Side-chain substitutions in a minibinder directed at NrdR

The target is the transcriptional repressor NrdR from Actinomycetes, possibly a single domain of it, with the sequence: MVKRSGVTEPFSRDKVVVGVRRACQGRPVDEDAFQVLAQQVEESIRSTGCAEIASHEVGLAILGPLRELDEVAYLRFASVYRSFSSVEDFEKEILDLRTARAEEAPAEQ

The starting design is a minibinder of 78 residues: MSRKEILKEFSEKFKKVETKEELIEVERESFEKAKEDEELELYMKLLGALIYAAKFGFDFKPEEGKKFFEEFVEKLLQ

Structure prediction before any mutation:
Amino acid sequence: MVKRSGVTEPFSRDKVVVGVRRACQGRPVDEDAFQVLAQQVEESIRSTGCAEIASHEVGLAILGPLRELDEVAYLRFASVYRSFSSVEDFEKEILDLRTARAEEAPAEQ
Amino acid sequence: MSRKEILKEFSEKFKKVETKEELIEVERESFEKAKEDEELELYMKLLGALIYAAKFGFDFKPEEGKKFFEEFVEKLLQ
Repeated sequence: MVKRSGVTEPFSRDKVVVGVRRACQGRPVDEDAFQVLAQQVEESIRSTGCAEIASHEVGLAILGPLRELDEVAYLRFASVYRSFSSVEDFEKEILDLRTARAEEAPAEQ
Repeated sequence: MSRKEILKEFSEKFKKVETKEELIEVERESFEKAKEDEELELYMKLLGALIYAAKFGFDFKPEEGKKFFEEFVEKLLQ
């Protein structure tokens, strides 16, 4: 699980895999997908040029790929990572999912 | 069953889960029920994730997670 402390630390691919695997418990997602996602996150972070990264930034980099991988896992991860404090935070996530579905799969209406 | 009736049925089922295995089964049932209604499917995904966070995944008290779940269900059923 990616920590929410805001403290910077070296990027850890293993921590990404562990956190994503936990969020995907019971979902039809295989182990290879966790490694692919962690690779994508690592490449995204490396492209920013940052030597060290806040755990918040790692969490942000996980959200997009995770949403595309499994929406349930995404919602579980976002609820912990963003420290949701009200039902409105969850409503915003539903709105964001609607928007993403409409933009990413226009032929599937 | 109407969308609201399905939401009410599954909100009660989600509230009653006591293990991750039970949650996974209730999620599976709810997604099958909602497979032709994309909006209902999104709501089921959120309800399941809220129970997961409340009972298995959040660091805060289960009562807070359950409160968020019930507030969200009330909004959906208005």

The site on the target is mostly helical. It holds a nonpolar patch (Val72, Leu75, Val80, Val87, Phe90, Ile94 and Leu97) among basic residues (Arg22, Arg76, Arg98 and Arg101) and acidic ones (Glu71, Glu88 and Glu91), with a loop carrying Gln25 and Gly26 to one side. The starting binder lays helix 3 across this patch. Its helix 2 reaches the Gln25 loop, Val72 and Arg76, and its helix 4 meets the stretch from Ser85 to Glu91.

All structures and binding effects described here come from computation, and none is a measurement. Each step makes one or more substitutions in the reference, the best design up to that point, and is compared with it.

1. E39Q is predicted to improve binding. Binder Glu39, in helix 3, forms a salt bridge with target Arg98. Glutamine, similar in size but neutral, hydrogen-bonds to the same arginine and lies against it, while the neighboring binder Glu38 takes up a salt bridge with Arg98. The ion pair thus moves to another residue, and one plausible reading is that Arg98 is better served by an acid and an amide than by two adjacent acids that repel each other. Binder Lys20 loses some contact with target Gln25. Gln39 is carried forward.

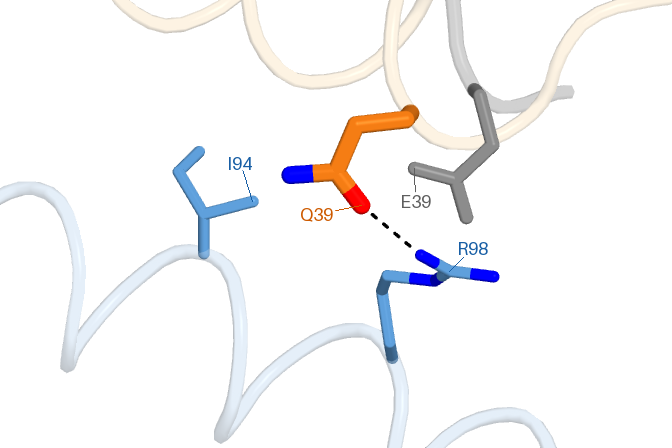
The E39Q substitution beside target Ile94 and Arg98, with the old side chain in gray, the new one in orange and target residues in blue. Here and below, any dashes link polar atoms that lie close in one sampled model; the description keeps to bonds found in a majority of the models.

2. K45Y gives a much poorer predicted binder. Lys45, in binder helix 3, forms a salt bridge with target Glu71 and rests against Val72, although it also sits near the like charge of Arg101. With tyrosine, the calculation cannot place the binder reliably, so there are no new contacts to interpret. Either the lost charge or the bulk of the ring could be responsible. The reference keeps Lys45.

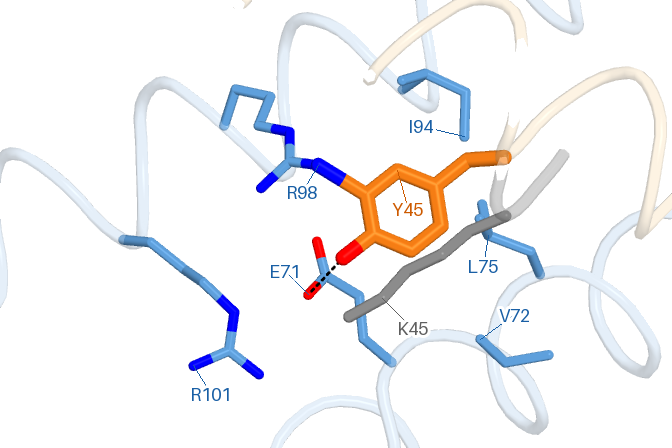
The K45Y substitution among target Glu71, Val72, Leu75, Ile94, Arg98 and Arg101.

3. K45A is predicted to be very harmful. Alanine cannot replace the lysine's ion pair with target Glu71, and again no dependable binding arrangement emerges. Because a small side chain fares as badly as a large one, bulk alone is an unlikely explanation. The inference is that the long, positively charged side chain is worth far more than any repulsion from target Arg101 costs. Lys45 stays.

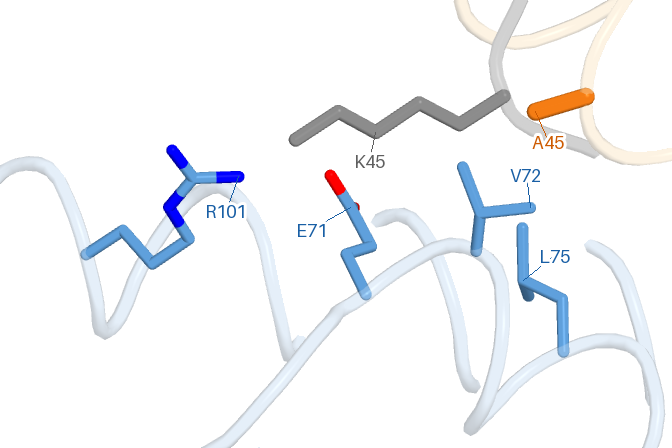
The K45A substitution with target Glu71, Val72, Leu75 and Arg101.

4. F31Y/F58L is predicted to be harmless, though it brings no gain. In binder helix 2, Phe31 lies against target Val72, whereas the more polar tyrosine only grazes Val72 and Arg27. In a binder loop, Phe58 contacts target Arg22, Ala23, Arg76 and Val80, of which the smaller leucine retains only Arg22. These contacts appear to tolerate some thinning, although the two effects cannot be separated. Neither substitution is kept.

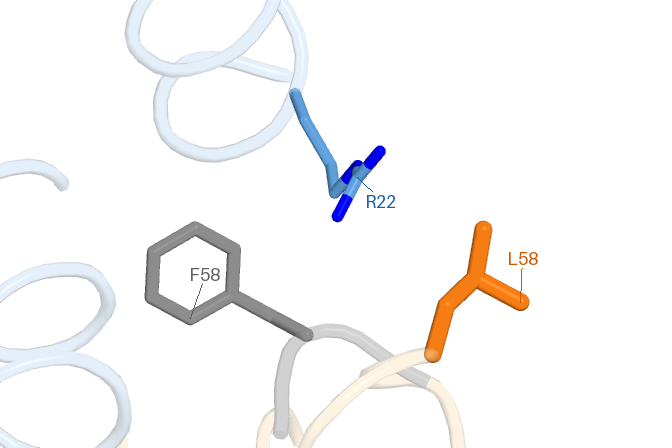
The F58L substitution near target Arg22, with the old binder laid onto the new pose.

5. A49G underperforms in silico. The methyl group of Ala49, in binder helix 3, fits against target Leu75 and Arg76, and glycine makes only faint contact with these residues and Ser79. Binder Tyr52 also loses a hydrogen bond to target Gln25, and binder Phe60 leaves Val80. The methyl probably fills a small space, and alanine's greater helix propensity may contribute as well. Ala49 is retained.

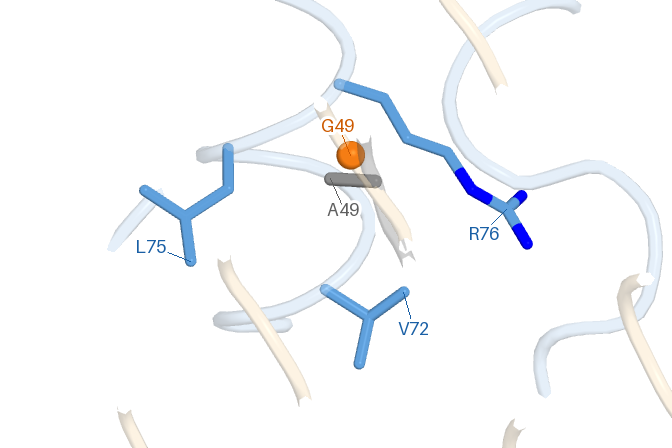
The A49G substitution facing target Val72, Leu75 and Arg76.

6. L46G is favored by the calculation. Leu46, in binder helix 3, sits against target Leu75, Phe90 and Ile94, and glycine scarcely reaches them. Removing a leucine from a nonpolar interface would ordinarily be costly, but the surrounding contacts shift. In binder helix 4, Phe68 gains target Val87 while leaving Ser85, and Phe72 gains Ile94. Binder Leu42 gives up Ile94, and Phe60 gives up Val80. Leucine may have acted as a spacer whose removal lets the helix 4 rings settle onto the patch. Gly46 joins Gln39 in the reference.

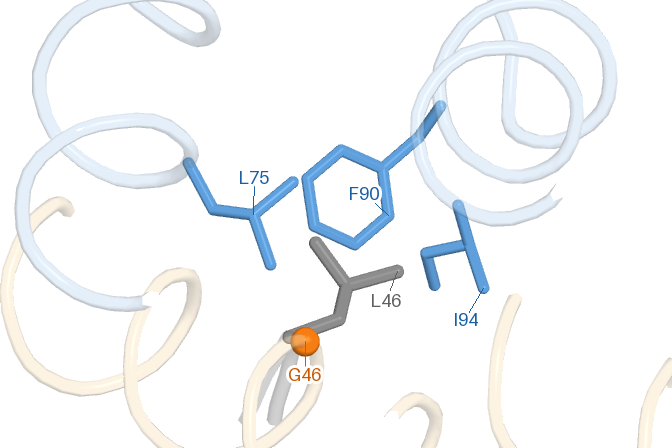
The L46G substitution opposite target Leu75, Phe90 and Ile94.

7. Y52F leaves predicted binding essentially unchanged. Tyr52, in binder helix 3, hydrogen-bonds to target Gln25 and the backbone of Arg22, and lies along Arg76. Phenylalanine lacks the hydroxyl and loses those bonds, but its ring contacts Gln25 and Arg76. The hydrogen bonds seem to offer little net benefit, as often happens where water can take their place. The reference keeps tyrosine.

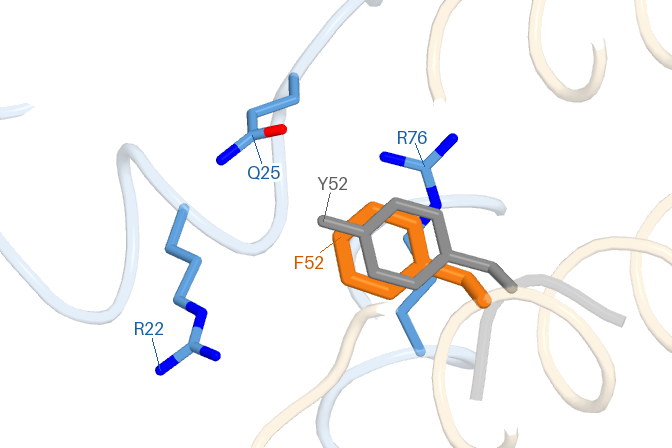
The Y52F substitution with target Arg22, Gln25 and Arg76.

8. A49M is predicted to impair binding severely. Methionine keeps alanine's contacts with target Leu75 and Arg76 and extends to Ser79 and Phe90, but the interface rearranges around it. Binder Glu27 trades its salt bridge with target Arg76 for one with Arg27, Tyr52 loses its bond to the Arg22 backbone, and Phe68 leaves Val87. New contacts from binder Asp59 to target Arg22 and from Phe60 to Ser79 do not compensate. Together with step 5, this suggests a space that suits a methyl group and cannot take a long side chain. Ala49 remains.

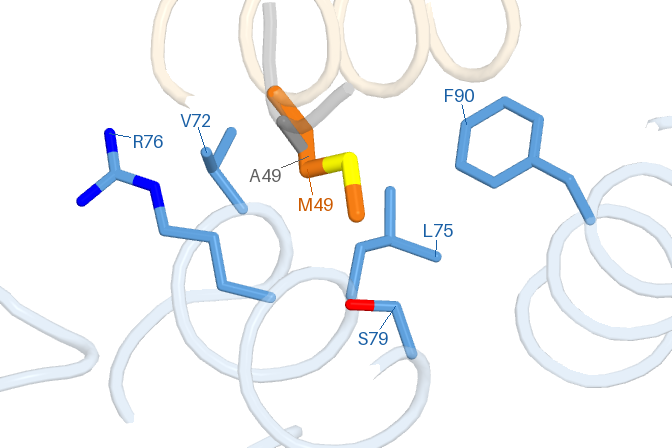
The A49M substitution among target Val72, Leu75, Arg76, Ser79 and Phe90.

9. K20F performs about as well as the reference in silico. Lys20, in binder helix 2, hydrogen-bonds to target Gln25, and phenylalanine replaces this bond with contact from its ring. Binder Tyr52 gains target Val80 and Ala53 gains Ser79, while Ile24 loses Gly26 and Tyr52 loses its hydrogen bond to Gln25. Gains and losses may roughly cancel, and a charge at position 20 seems unnecessary. The substitution is not adopted.

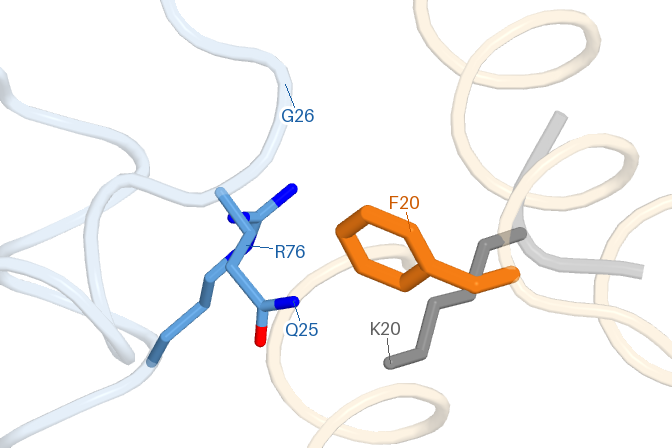
The K20F substitution near target Gln25, Gly26 and Arg76.

10. K20M/K75R yields a better predicted binder. Met20 lies against target Gln25 in place of the lysine's hydrogen bond. In binder helix 4, Lys75 contacts target Val87, Glu88 and Glu91 but, in this reference, forms a salt bridge only with Glu91. Arg75 keeps those contacts and bridges to both glutamates, a role well suited to its broad guanidinium group. Binder Tyr52 gains target Val80 while losing its bond to Gln25, and Ala53 gains Ser79 and Val80. The benefit cannot be assigned to either substitution alone, and both are carried forward.

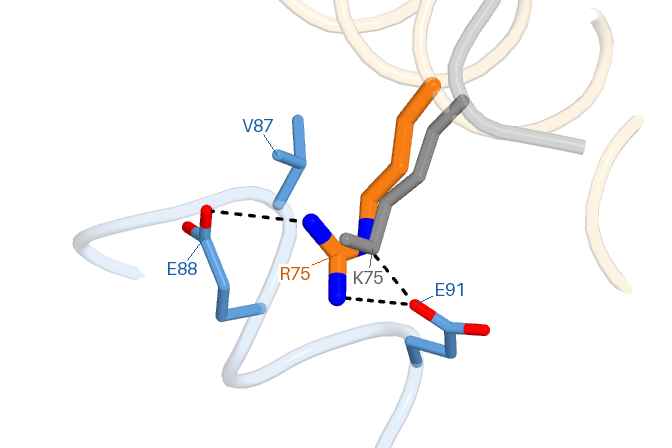
The K75R substitution beside target Val87, Glu88 and Glu91.

11. M20F is disfavored by the calculation. Binder Met20 contacts target Gln25, and phenylalanine reaches Arg76 in addition, so the contacts do not explain the decline. A flexible side chain may suit this spot better than a rigid ring. Since phenylalanine roughly matched lysine in step 9, the result hints that methionine contributed in step 10, although the backgrounds differ. Met20 is kept.

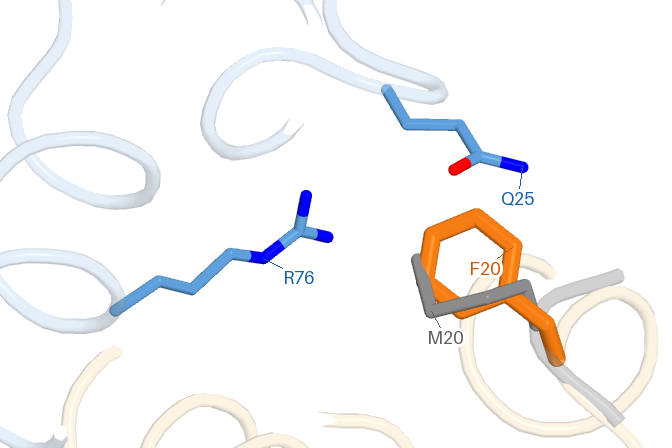
The M20F substitution with target Gln25 and Arg76.

12. Q39E/Y52F is predicted to be harmful. Binder Glu39 restores the original salt bridge with target Arg98 in place of the glutamine's hydrogen bond, and Phe52 contacts Arg76 and Val80 just as tyrosine does. Elsewhere, binder Glu38 loses its salt bridge with target Arg98, Tyr43 its hydrogen bond to Glu91, and Ala53 its contact with Val80. The neutral result of step 7 points toward position 39, but this pair alone cannot establish the cause. The reference is unchanged.

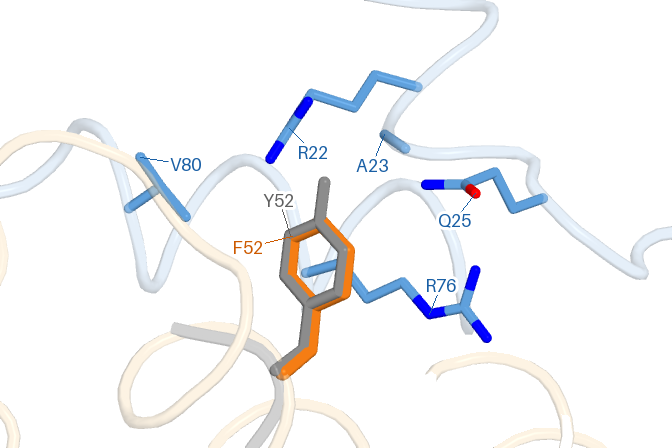
The Y52F substitution among target Arg22, Ala23, Gln25, Arg76 and Val80.

13. Q39E alone is also predicted to impair binding. Glutamate again pairs with target Arg98, and binder Glu38, Tyr43 and Ala53 lose the same contacts as in step 12. The reversion is therefore enough to produce a decline without Y52F. In agreement with step 1, a neutral amide at position 39 appears to leave Arg98 available to Glu38. Gln39 stays.

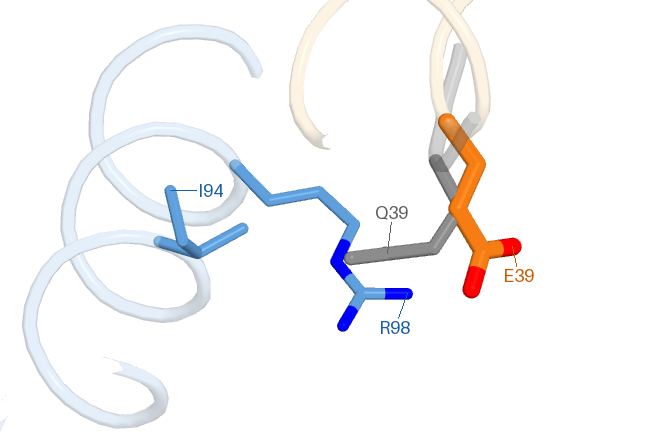
The Q39E substitution beside target Ile94 and Arg98.

14. F58M is predicted to be neutral. In the current reference, the binder's loop residue Phe58 contacts only target Arg22, and methionine does the same. With the leucine of step 4, this suggests that the position accepts various sizeable nonpolar side chains and does not require a ring. Phe58 is retained.

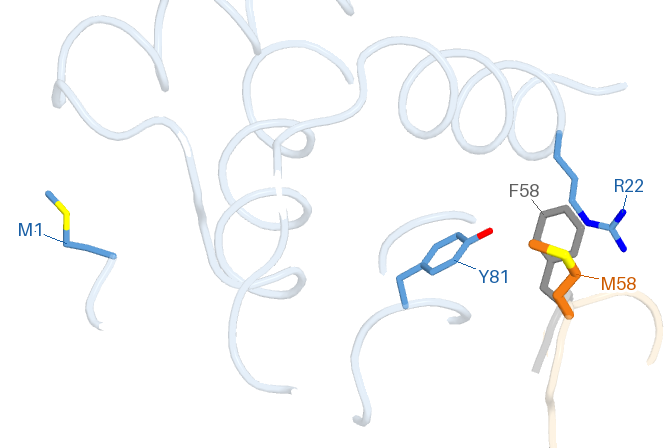
The F58M substitution near target Met1, Arg22 and Tyr81.

15. G46S is a poorer predicted binder than the reference. Serine makes firmer contact with target Phe90 and Ile94 than glycine does, but the nearby binder Tyr43 loses both its hydrogen bond to Glu91 and its contact with Ile94. A hydroxyl is poorly matched to this nonpolar surface. Because glycine is preferred over both leucine and serine, the simplest inference is that a side chain here obstructs the close approach of other binder residues. Gly46 remains.

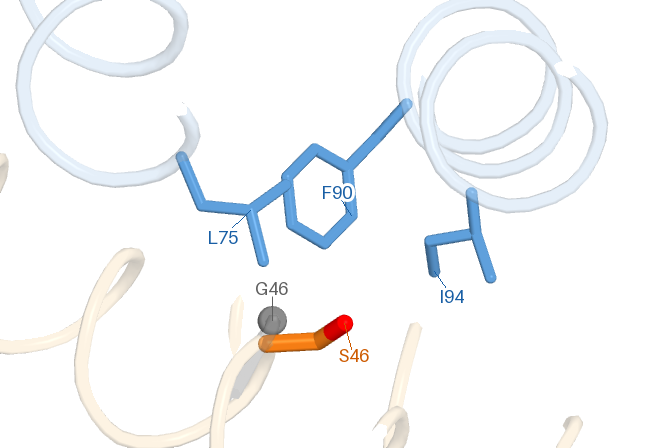
The G46S substitution opposite target Leu75, Phe90 and Ile94.

16. I24V makes no appreciable difference to predicted binding. Ile24, in binder helix 2, contacts target Gln25 and Gly26, while the shorter valine reaches only Gly26. Binder Ala53 also loses target Val80. The extra carbon of isoleucine seems to matter little against this loop, and the reference is left as it is.

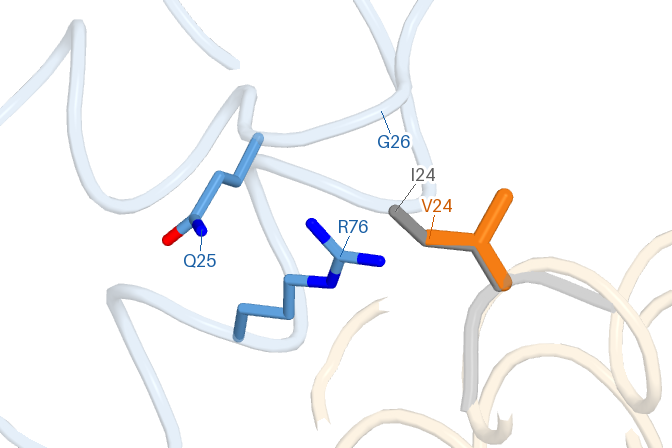
The I24V substitution near target Gln25, Gly26 and Arg76.

The best design overall is that of step 10, which differs from the start by K20M/E39Q/L46G/K75R. It far outperforms the starting design in silico, and its interface is modelled with confidence. Its sequence is: MSRKEILKEFSEKFKKVETMEELIEVERESFEKAKEDEQLELYMKGLGALIYAAKFGFDFKPEEGKKFFEEFVERLLQ

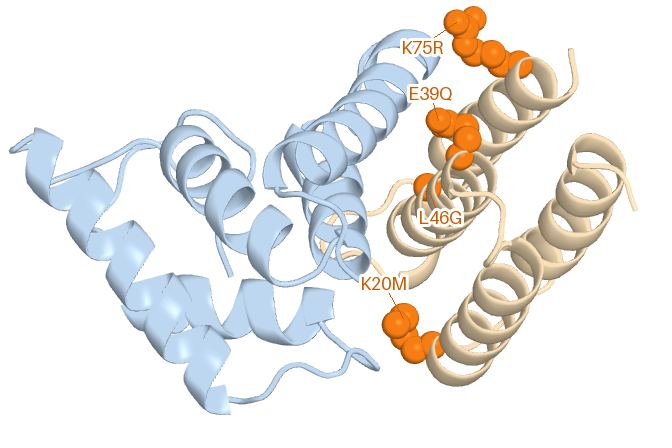
The final complex, with the target in pale blue, the binder in pale orange and the side chains that differ from the start as orange spheres.

Against this target, the predictions favor a binder whose helix 3 fits closely, with very small residues facing the nonpolar patch. Position 46, opposite target Leu75, Phe90 and Ile94, does best as glycine, and position 49, against Leu75 and Arg76, as alanine. Larger binder residues around them cover the patch: Leu42, Tyr43 and Leu50 in helix 3, and Phe68 and Phe72 in helix 4, although these were not themselves varied.

Among the polar positions, the predictions strongly favor lysine at binder position 45, paired with target Glu71. At target Arg98 they favor glutamine at position 39 beside the acidic Glu38. Arginine at position 75, bridging target Glu88 and Glu91, is favored together with methionine at position 20 against Gln25. Binder positions 24, 31, 52 and 58 appear to tolerate conservative changes. The calculations argue against removing Lys45, placing a side chain at position 46, lengthening or removing the methyl at 49, restoring the acid at 39, or exchanging Met20 for phenylalanine. Additional contacts are no guarantee of better predicted binding here, particularly when they come at the expense of neighboring ones.